Scientist: How does a nanobody grip a small, acidic surface where exposed hydrophobic side chains sit among carboxylates? The target is acyl carrier protein from Nitrobacter winogradskyi: MSEIGERVKKIVVEHLGVEPEKVVDSASFIDDLGADSLDTVELVMAFEEEFGCEIPDDAAETILTVGDATKFLEKNAKS

The starting nanobody is: DVQLQASGGGSVQAGGSLRLSCVASQNILSNMGFGWYRQVPGSQRERVALIRRRLAYVAGSVEGRFTISRDNAKNSIYLQMNNLKPEDSAVYYCRAKRGSTYWGQGTQVTVSS

Predicted structure:
């Protein structure tokens, strides 16, 4: 929906290989999109690169859904 | 432009241990992600462990047995493999990622029953 949310969605689709219609804000990376814990680590690194921000380890551990990522990046992204 | 040199592979009996090392050709940056992957013939390359900054993650199949670590001062990433099983036999590759992805050459691990 938001500009940042659309960029997050593209990253998730590219990294997880899931259908775009499954990538909704409430979707859990692990439970709904088939990610394992290693996939979520790679997603966090991709978000840092795309949005030019640092995601501390404790913040990364709270990013469990697509919406969690979008909210964090809306508050912290430099672009 | 990052070159990775993996070493430490070899043959061990089941229950044994090995430590893999991966040395980078340039200083390791704190924002660079590293991982160990493995591949057996006829299968896809599988992620074994990743490390980002200080947090380390391992695949469920090796949890409690493998530990990944990094030493930025030595430009090195390590994989400590304990309680090895025959199914851990594979070629192990280290990977570095910072936008681009960089792979080391493989190091063979063979675990005999």
């Amino acid at each position: 929906m938001s500009e940042i949310g659309e960029r997050v969605k593209k990253i998730v689709v590219e990294h997880l290989g899931v259908e775009p219609e499954k990538v909704v804000d409430s979707a859990s990376f692990i439970d709904d999109l088939g990610a394992d814990s290693l996939d979520t680590v790679e997603l966090v690194m991709a978000f840092e690169e795309e949005f030019g921000c640092e995601i501390p380890d404790d913040a990364a551990e709270t990013i469990l859904t697509v919406g969690d990522a979008t909210k964090f990046l809306e508050k912290n992204a430099k672009s | 432009d990052v070159q990775l040199q993996a070493s430490g592979g070899g043959s061990v009996q089941a229950g044994g241990s090995l430590r893999l090392s991966c040395v980078a050709s340039q200083n390791i940056l704190s924002n660079m992600g590293f991982g160990w992957y493995r591949q057996v013939p006829g299968s896809q390359r599988e992620r074994v462990a990743l490390i980002r900054r200080r947090l380390a993650y391992v695949a469920g199949s090796v949890e409690g047995r493998f530990t990944i670590s990094r030493d930025n001062a030595k430009n090195s990433i390590y994989l400590q493999m304990n309680n090895l099983k025959p199914e851990d036999s594979a070629v192990y590759y280290c990977r570095a990622k910072r936008g681009s992805t960089y792979w080391g050459q493989g190091t063979q691990v063979t675990v005999s029953s």

Colleague: It must cover greasy patches without stranding charges away from water. Every structure and binding effect here is computed, not measured. Numbering runs sequentially along each chain, without an antibody scheme.

Scientist: The starting design, our first reference, has no reliable pose to show contacts. Would leucine in place of its CDR2 Tyr57 help or hurt?

Colleague: Neither, really, in the prediction. The pose stays uncertain.

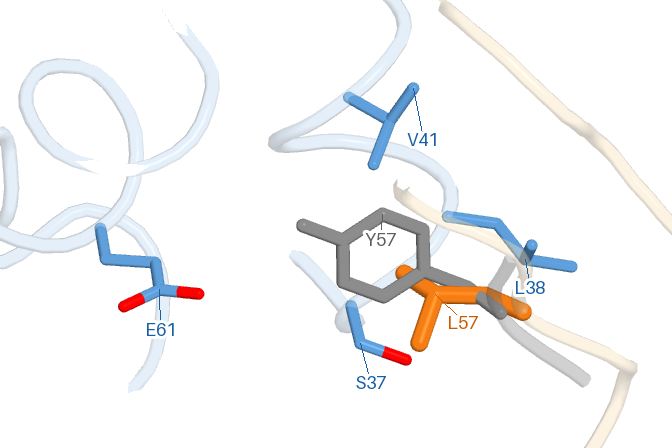
Leucine in place of Tyr57 near target Ser37, Leu38 and Val41, with the old side chain gray, the new orange and target residues blue. The close-ups each come from a single predicted structure, whose polar contacts are dashed; only those that persist from model to model count as bonds in the text.

Scientist: With serine in place of Arg54, also in CDR2, does the binder hold on differently?

Colleague: Not really; predicted binding is much the same. Ser54 hydrogen-bonds to target Asp57, including through its own backbone, without evident benefit.

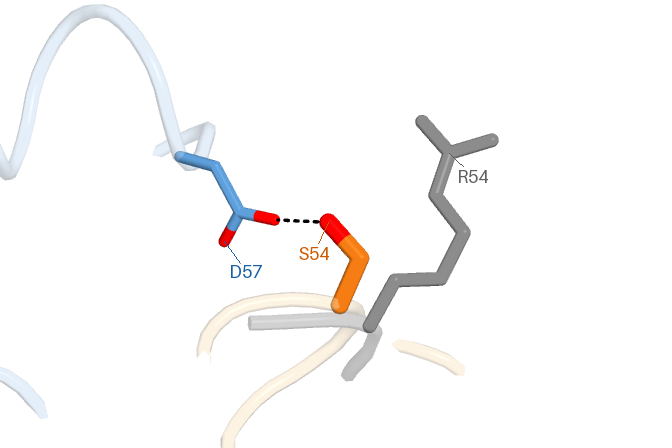
Serine in place of Arg54, with target Asp57.

Scientist: If CDR1 acquires arginine in place of Gly33, which way does binding move?

Colleague: Downward, most likely. With no dependable model of either complex, contacts can't explain it.

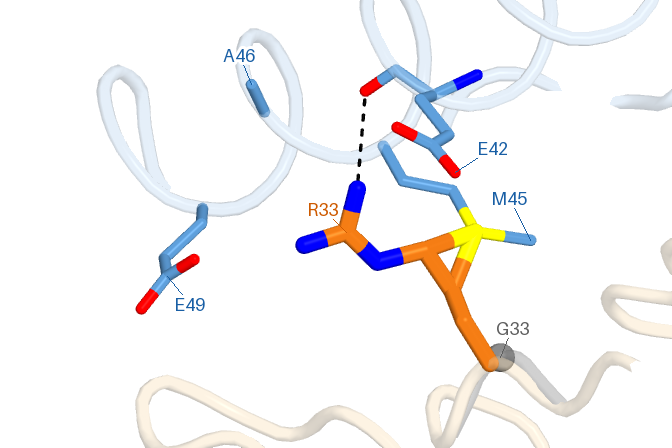
Arginine in place of Gly33, with target Glu42, Met45 and Glu49.

Scientist: What is the impact of tyrosine in place of Arg98, in CDR3?

Colleague: Predicted binding is essentially unaffected, and the docking remains unresolved.

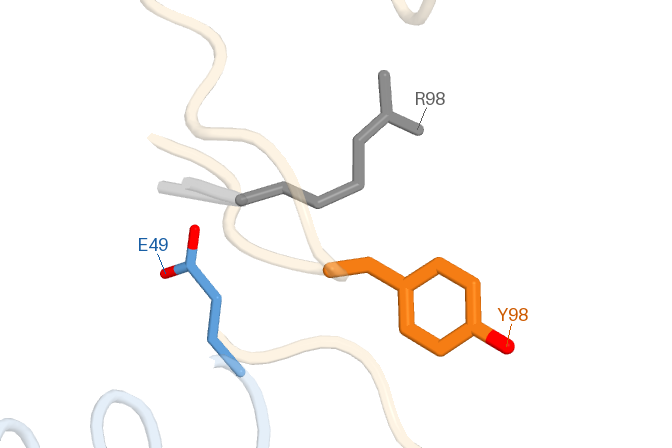
Tyrosine in place of Arg98, with target Glu49.

Scientist: Is lysine in place of Arg54 an upgrade?

Colleague: More of a predicted sidegrade. It keeps the positive charge and settles no pose.

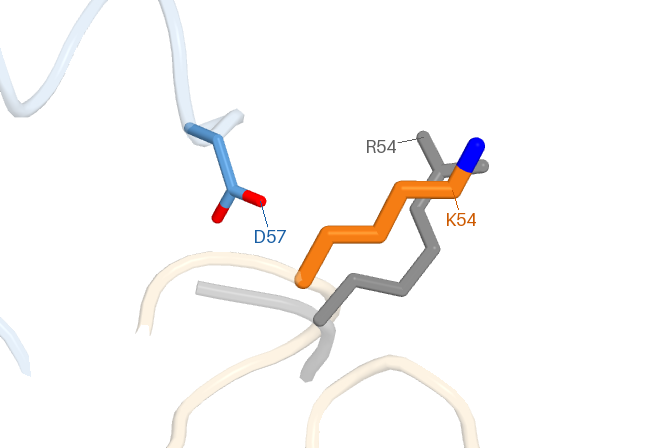
Lysine in place of Arg54, with target Asp57.

Scientist: Does threonine in place of Arg52, with glycine in place of Tyr57, strengthen the hold?

Colleague: No, computed binding stays roughly level. Shrinking both CDR2 side chains leaves the placement uncertain, and the starting design remains the reference.

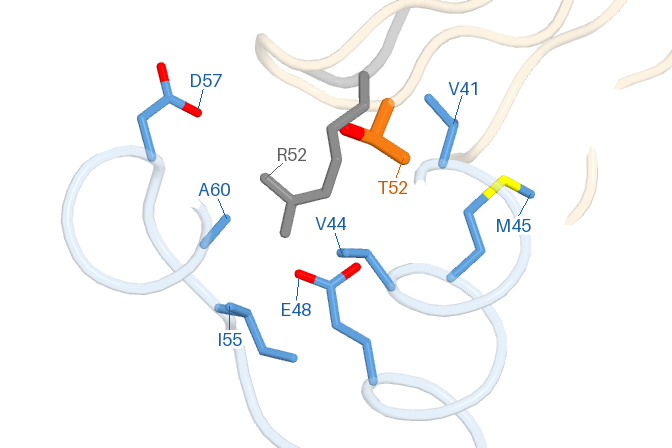
Threonine in place of Arg52, with target Val44, Met45 and Glu48.

Scientist: Would tyrosine in place of Arg52 help or hurt?

Colleague: It helps greatly in the prediction and becomes the reference. A credible pose appears, with Tyr52 against the target's helical Val44, Met45 and Glu48, hydrogen-bonding to that glutamate. The ring probably covers hydrophobic surface while the hydroxyl satisfies the carboxylate, a combination neither arginine nor threonine offers.

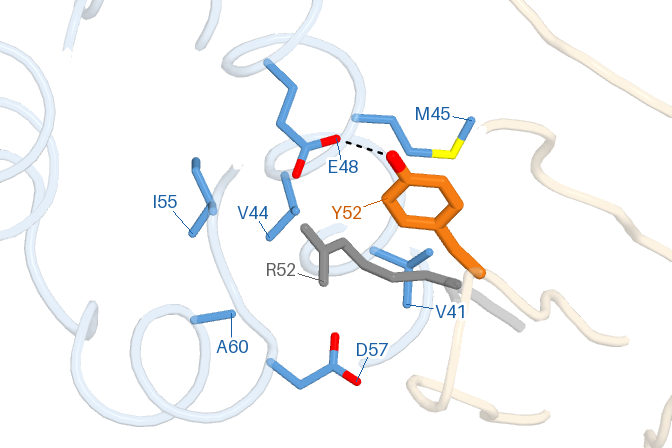
Tyrosine in place of Arg52, with target Val44, Met45 and Glu48.

Scientist: CDR2's Leu50 now rests against target Leu38, Val41 and Glu42. Does histidine in place of Leu50 change the hold?

Colleague: Yes, the modelled hold weakens sharply, and the pose becomes unreliable. A polar ring presumably suits this largely greasy patch poorly.

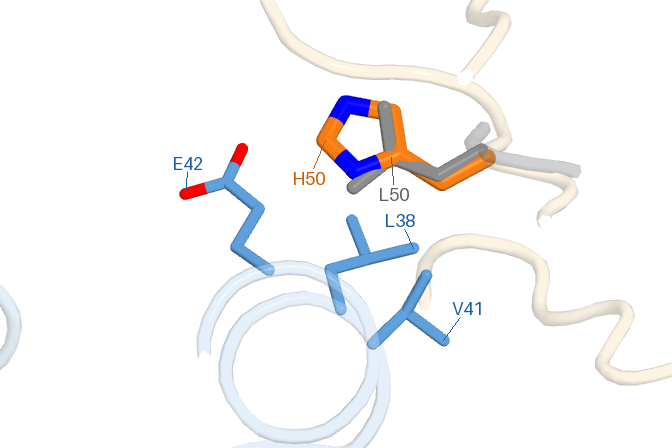
Histidine in place of Leu50, with target Leu38, Val41 and Glu42.

Scientist: Leu55, in CDR2, lies against target Val44 and Asp57. Which way does phenylalanine in place of Leu55 move binding?

Colleague: Downward, most likely. The ring meets target Asp57 and Ala60 but leaves Val44. Binder Arg53 gains a salt bridge to that aspartate and Arg54 packs against it, yet losing leucine's fit on the valine may matter more.

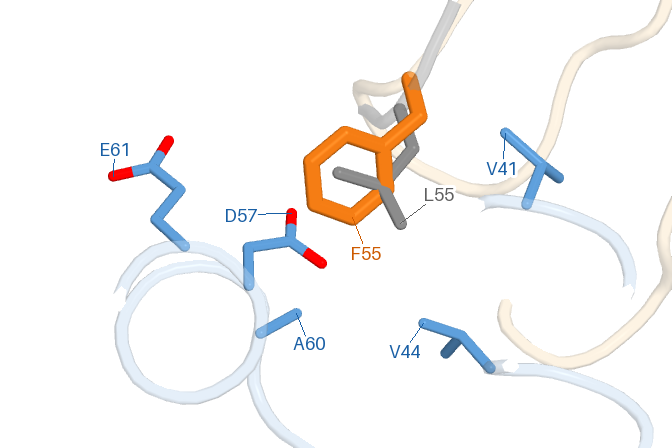
Phenylalanine in place of Leu55, with target Val44, Asp57 and Ala60.

Scientist: What about glycine in place of Leu50, which covers target Leu38, Val41 and Glu42?

Colleague: Predicted binding decreases steeply, and no trustworthy pose survives. Together with histidine, this suggests the position needs nonpolar bulk.

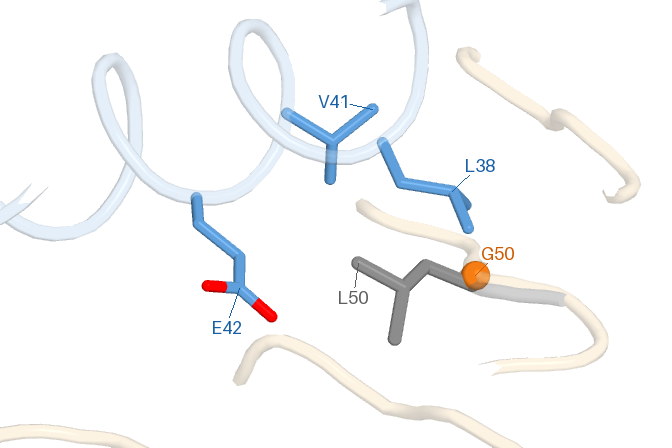
Glycine in place of Leu50, with target Leu38, Val41 and Glu42.

Scientist: The reference's Tyr57 leans on target Ser37 and Val41. Is glycine in place of Tyr57 an upgrade?

Colleague: Yes, a predicted upgrade, and our new reference. Gly57 only grazes target Ser37, Leu38 and Val41, but binder Val58 gains a backbone hydrogen bond to Ser37, and Arg53 a salt bridge to target Asp57. Binder Arg47 loses its bridge to target Asp36, while Arg53 and Leu55 stop packing on target Glu54 and Asp57, respectively. Glycine may let the backbone settle closer. It brought no gain alongside Thr52, so the benefit may depend on Tyr52 anchoring the pose.

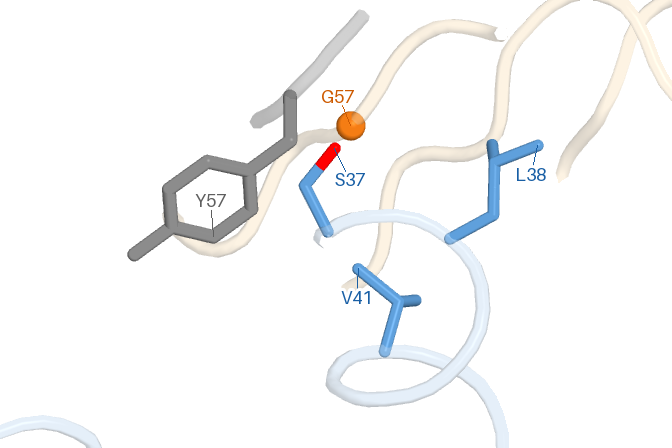
Glycine in place of Tyr57, with target Ser37, Leu38 and Val41.

Scientist: Gly99, in CDR3, just brushes target Glu49. Does arginine in place of Gly99 strengthen the hold?

Colleague: No, predicted binding stays about where it was, so the reference stands. Arginine also only brushes the glutamate; a nearby opposite charge doesn't guarantee a salt bridge.

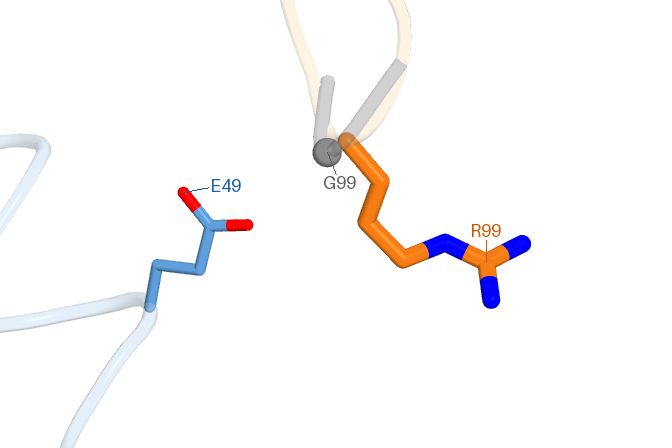
Arginine in place of Gly99, with target Glu49.

Scientist: Leu55 now packs against target Val44. Would glycine in place of Leu55 help or hurt?

Colleague: It hurts, by the prediction. Glycine skims target Val41 and Asp57, and binder Arg53 loses its bridge to that aspartate. Like phenylalanine, it abandons Val44, which suggests that contact matters.

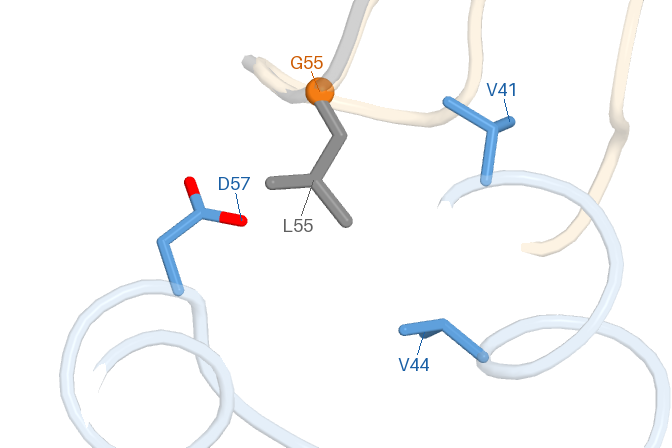
Glycine in place of Leu55, with target Val41, Val44 and Asp57.

Scientist: Tyr52 engages target Val44, Met45 and Glu48. Its neighbor Arg53 forms salt bridges with target Glu48, Glu54 and Asp57 and hydrogen-bonds to the backbone of target Ile55. What happens with isoleucine in place of both Tyr52 and Arg53?

Colleague: The binder is predicted to lose hold badly, with no convincing pose left. Isoleucine side chains cannot supply those polar bonds, a plausible cause, though we can't divide the loss between the mutations.

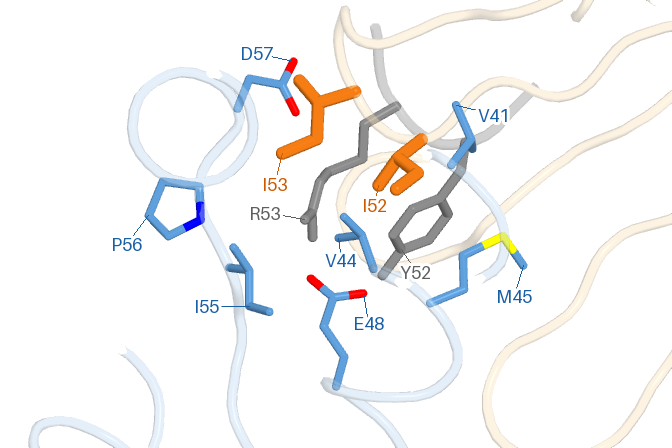
Isoleucine in place of Tyr52 and Arg53, with target Val44, Met45, Glu48 and Asp57.

Scientist: CDR1's Asn31 has no lasting target contact, and CDR2's Ala56 grazes target Ser37 and Val41. Where does binding go with lysine in place of Asn31 and isoleucine in place of Ala56?

Colleague: Upward, most likely, and both enter the reference. Lys31 still has no steady partner and Ile56 grazes the same residues, so contacts don't explain the gain, and neither mutation can take sole credit.

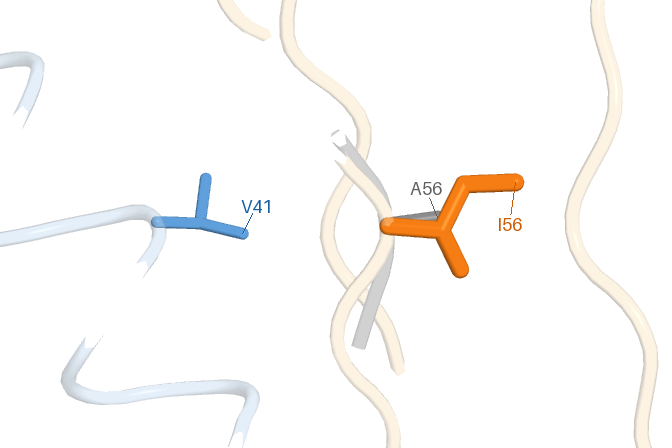
Isoleucine in place of Ala56, with target Val41.

Scientist: Gly33 lightly touches target Met45. What is the impact of lysine in place of Gly33?

Colleague: Computed binding decreases sharply. Lysine forms a salt bridge with target Glu42 and packs on Met45, but binder Lys97 loses its packing on that methionine, as Leu50 does on target Val41. Since arginine also fared worse here, a long, charged side chain probably crowds the interface.

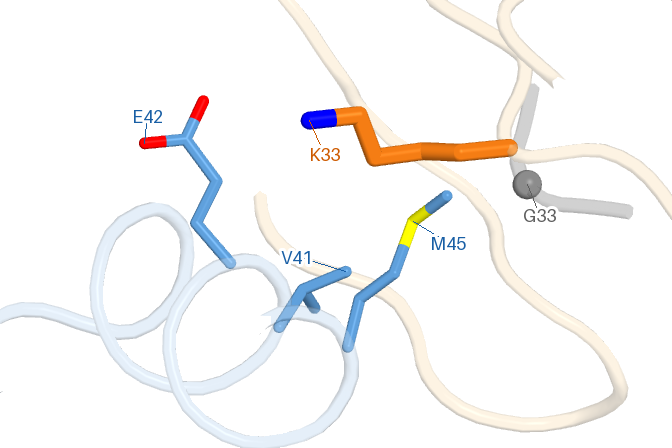
Lysine in place of Gly33, with target Val41, Glu42 and Met45.

Scientist: Gly57 skims target Ser37, Leu38 and Val41. Is proline in place of Gly57 an upgrade?

Colleague: No, a large predicted downgrade. Proline packs against all three, binder Leu55 reaches Val41, and binder Arg47 and Arg95 gain salt bridges to target Asp36 and Glu42, respectively. However, Leu50 slips off target Val41, and Tyr52 and Leu55 off target Val44. The rigid ring probably shifts CDR2 away from its main hydrophobic contacts.

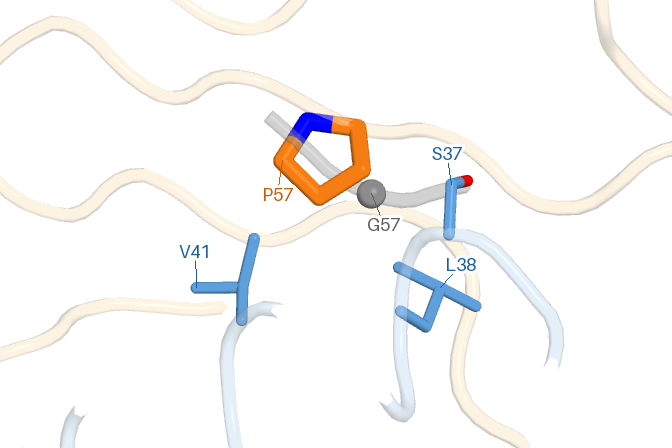
Proline in place of Gly57, with target Ser37, Leu38 and Val41.

Scientist: Which design comes out best overall?

Colleague: The one carrying Lys31, Tyr52, Ile56 and Gly57. It has a confidently modelled interface and is predicted to bind far better than the start: DVQLQASGGGSVQAGGSLRLSCVASQNILSKMGFGWYRQVPGSQRERVALIYRRLIGVAGSVEGRFTISRDNAKNSIYLQMNNLKPEDSAVYYCRAKRGSTYWGQGTQVTVSS

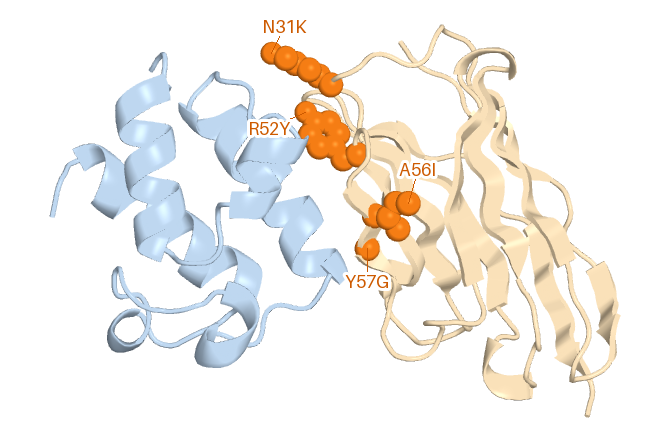
The final complex, with the target pale blue, the binder pale orange and side chains differing from the start as orange spheres.

Scientist: So what does this target want from a binder?

Colleague: The predictions favor a fitted hydrophobic center on the target's Leu38, Val41, Val44 and Met45. On the binder, that means leucines at 50 and 55, and tyrosine at 52, whose hydroxyl also reaches target Glu48. Glycine at 57 appears to let Val58's backbone meet target Ser37.

Positive side chains line the modelled rim: framework Arg47 pairs with target Asp39 and Glu42, Arg53 with target Glu48, Glu54 and Asp57, and Lys97 with target Glu49, though none is tested alone.

The predictions argue against long, charged residues at binder position 33, proline at 57, and polar, missing or oversized replacements for the leucines, as tried at 50 or 55. Added salt bridges don't appear to repay lost packing on the target's Val41 and Val44.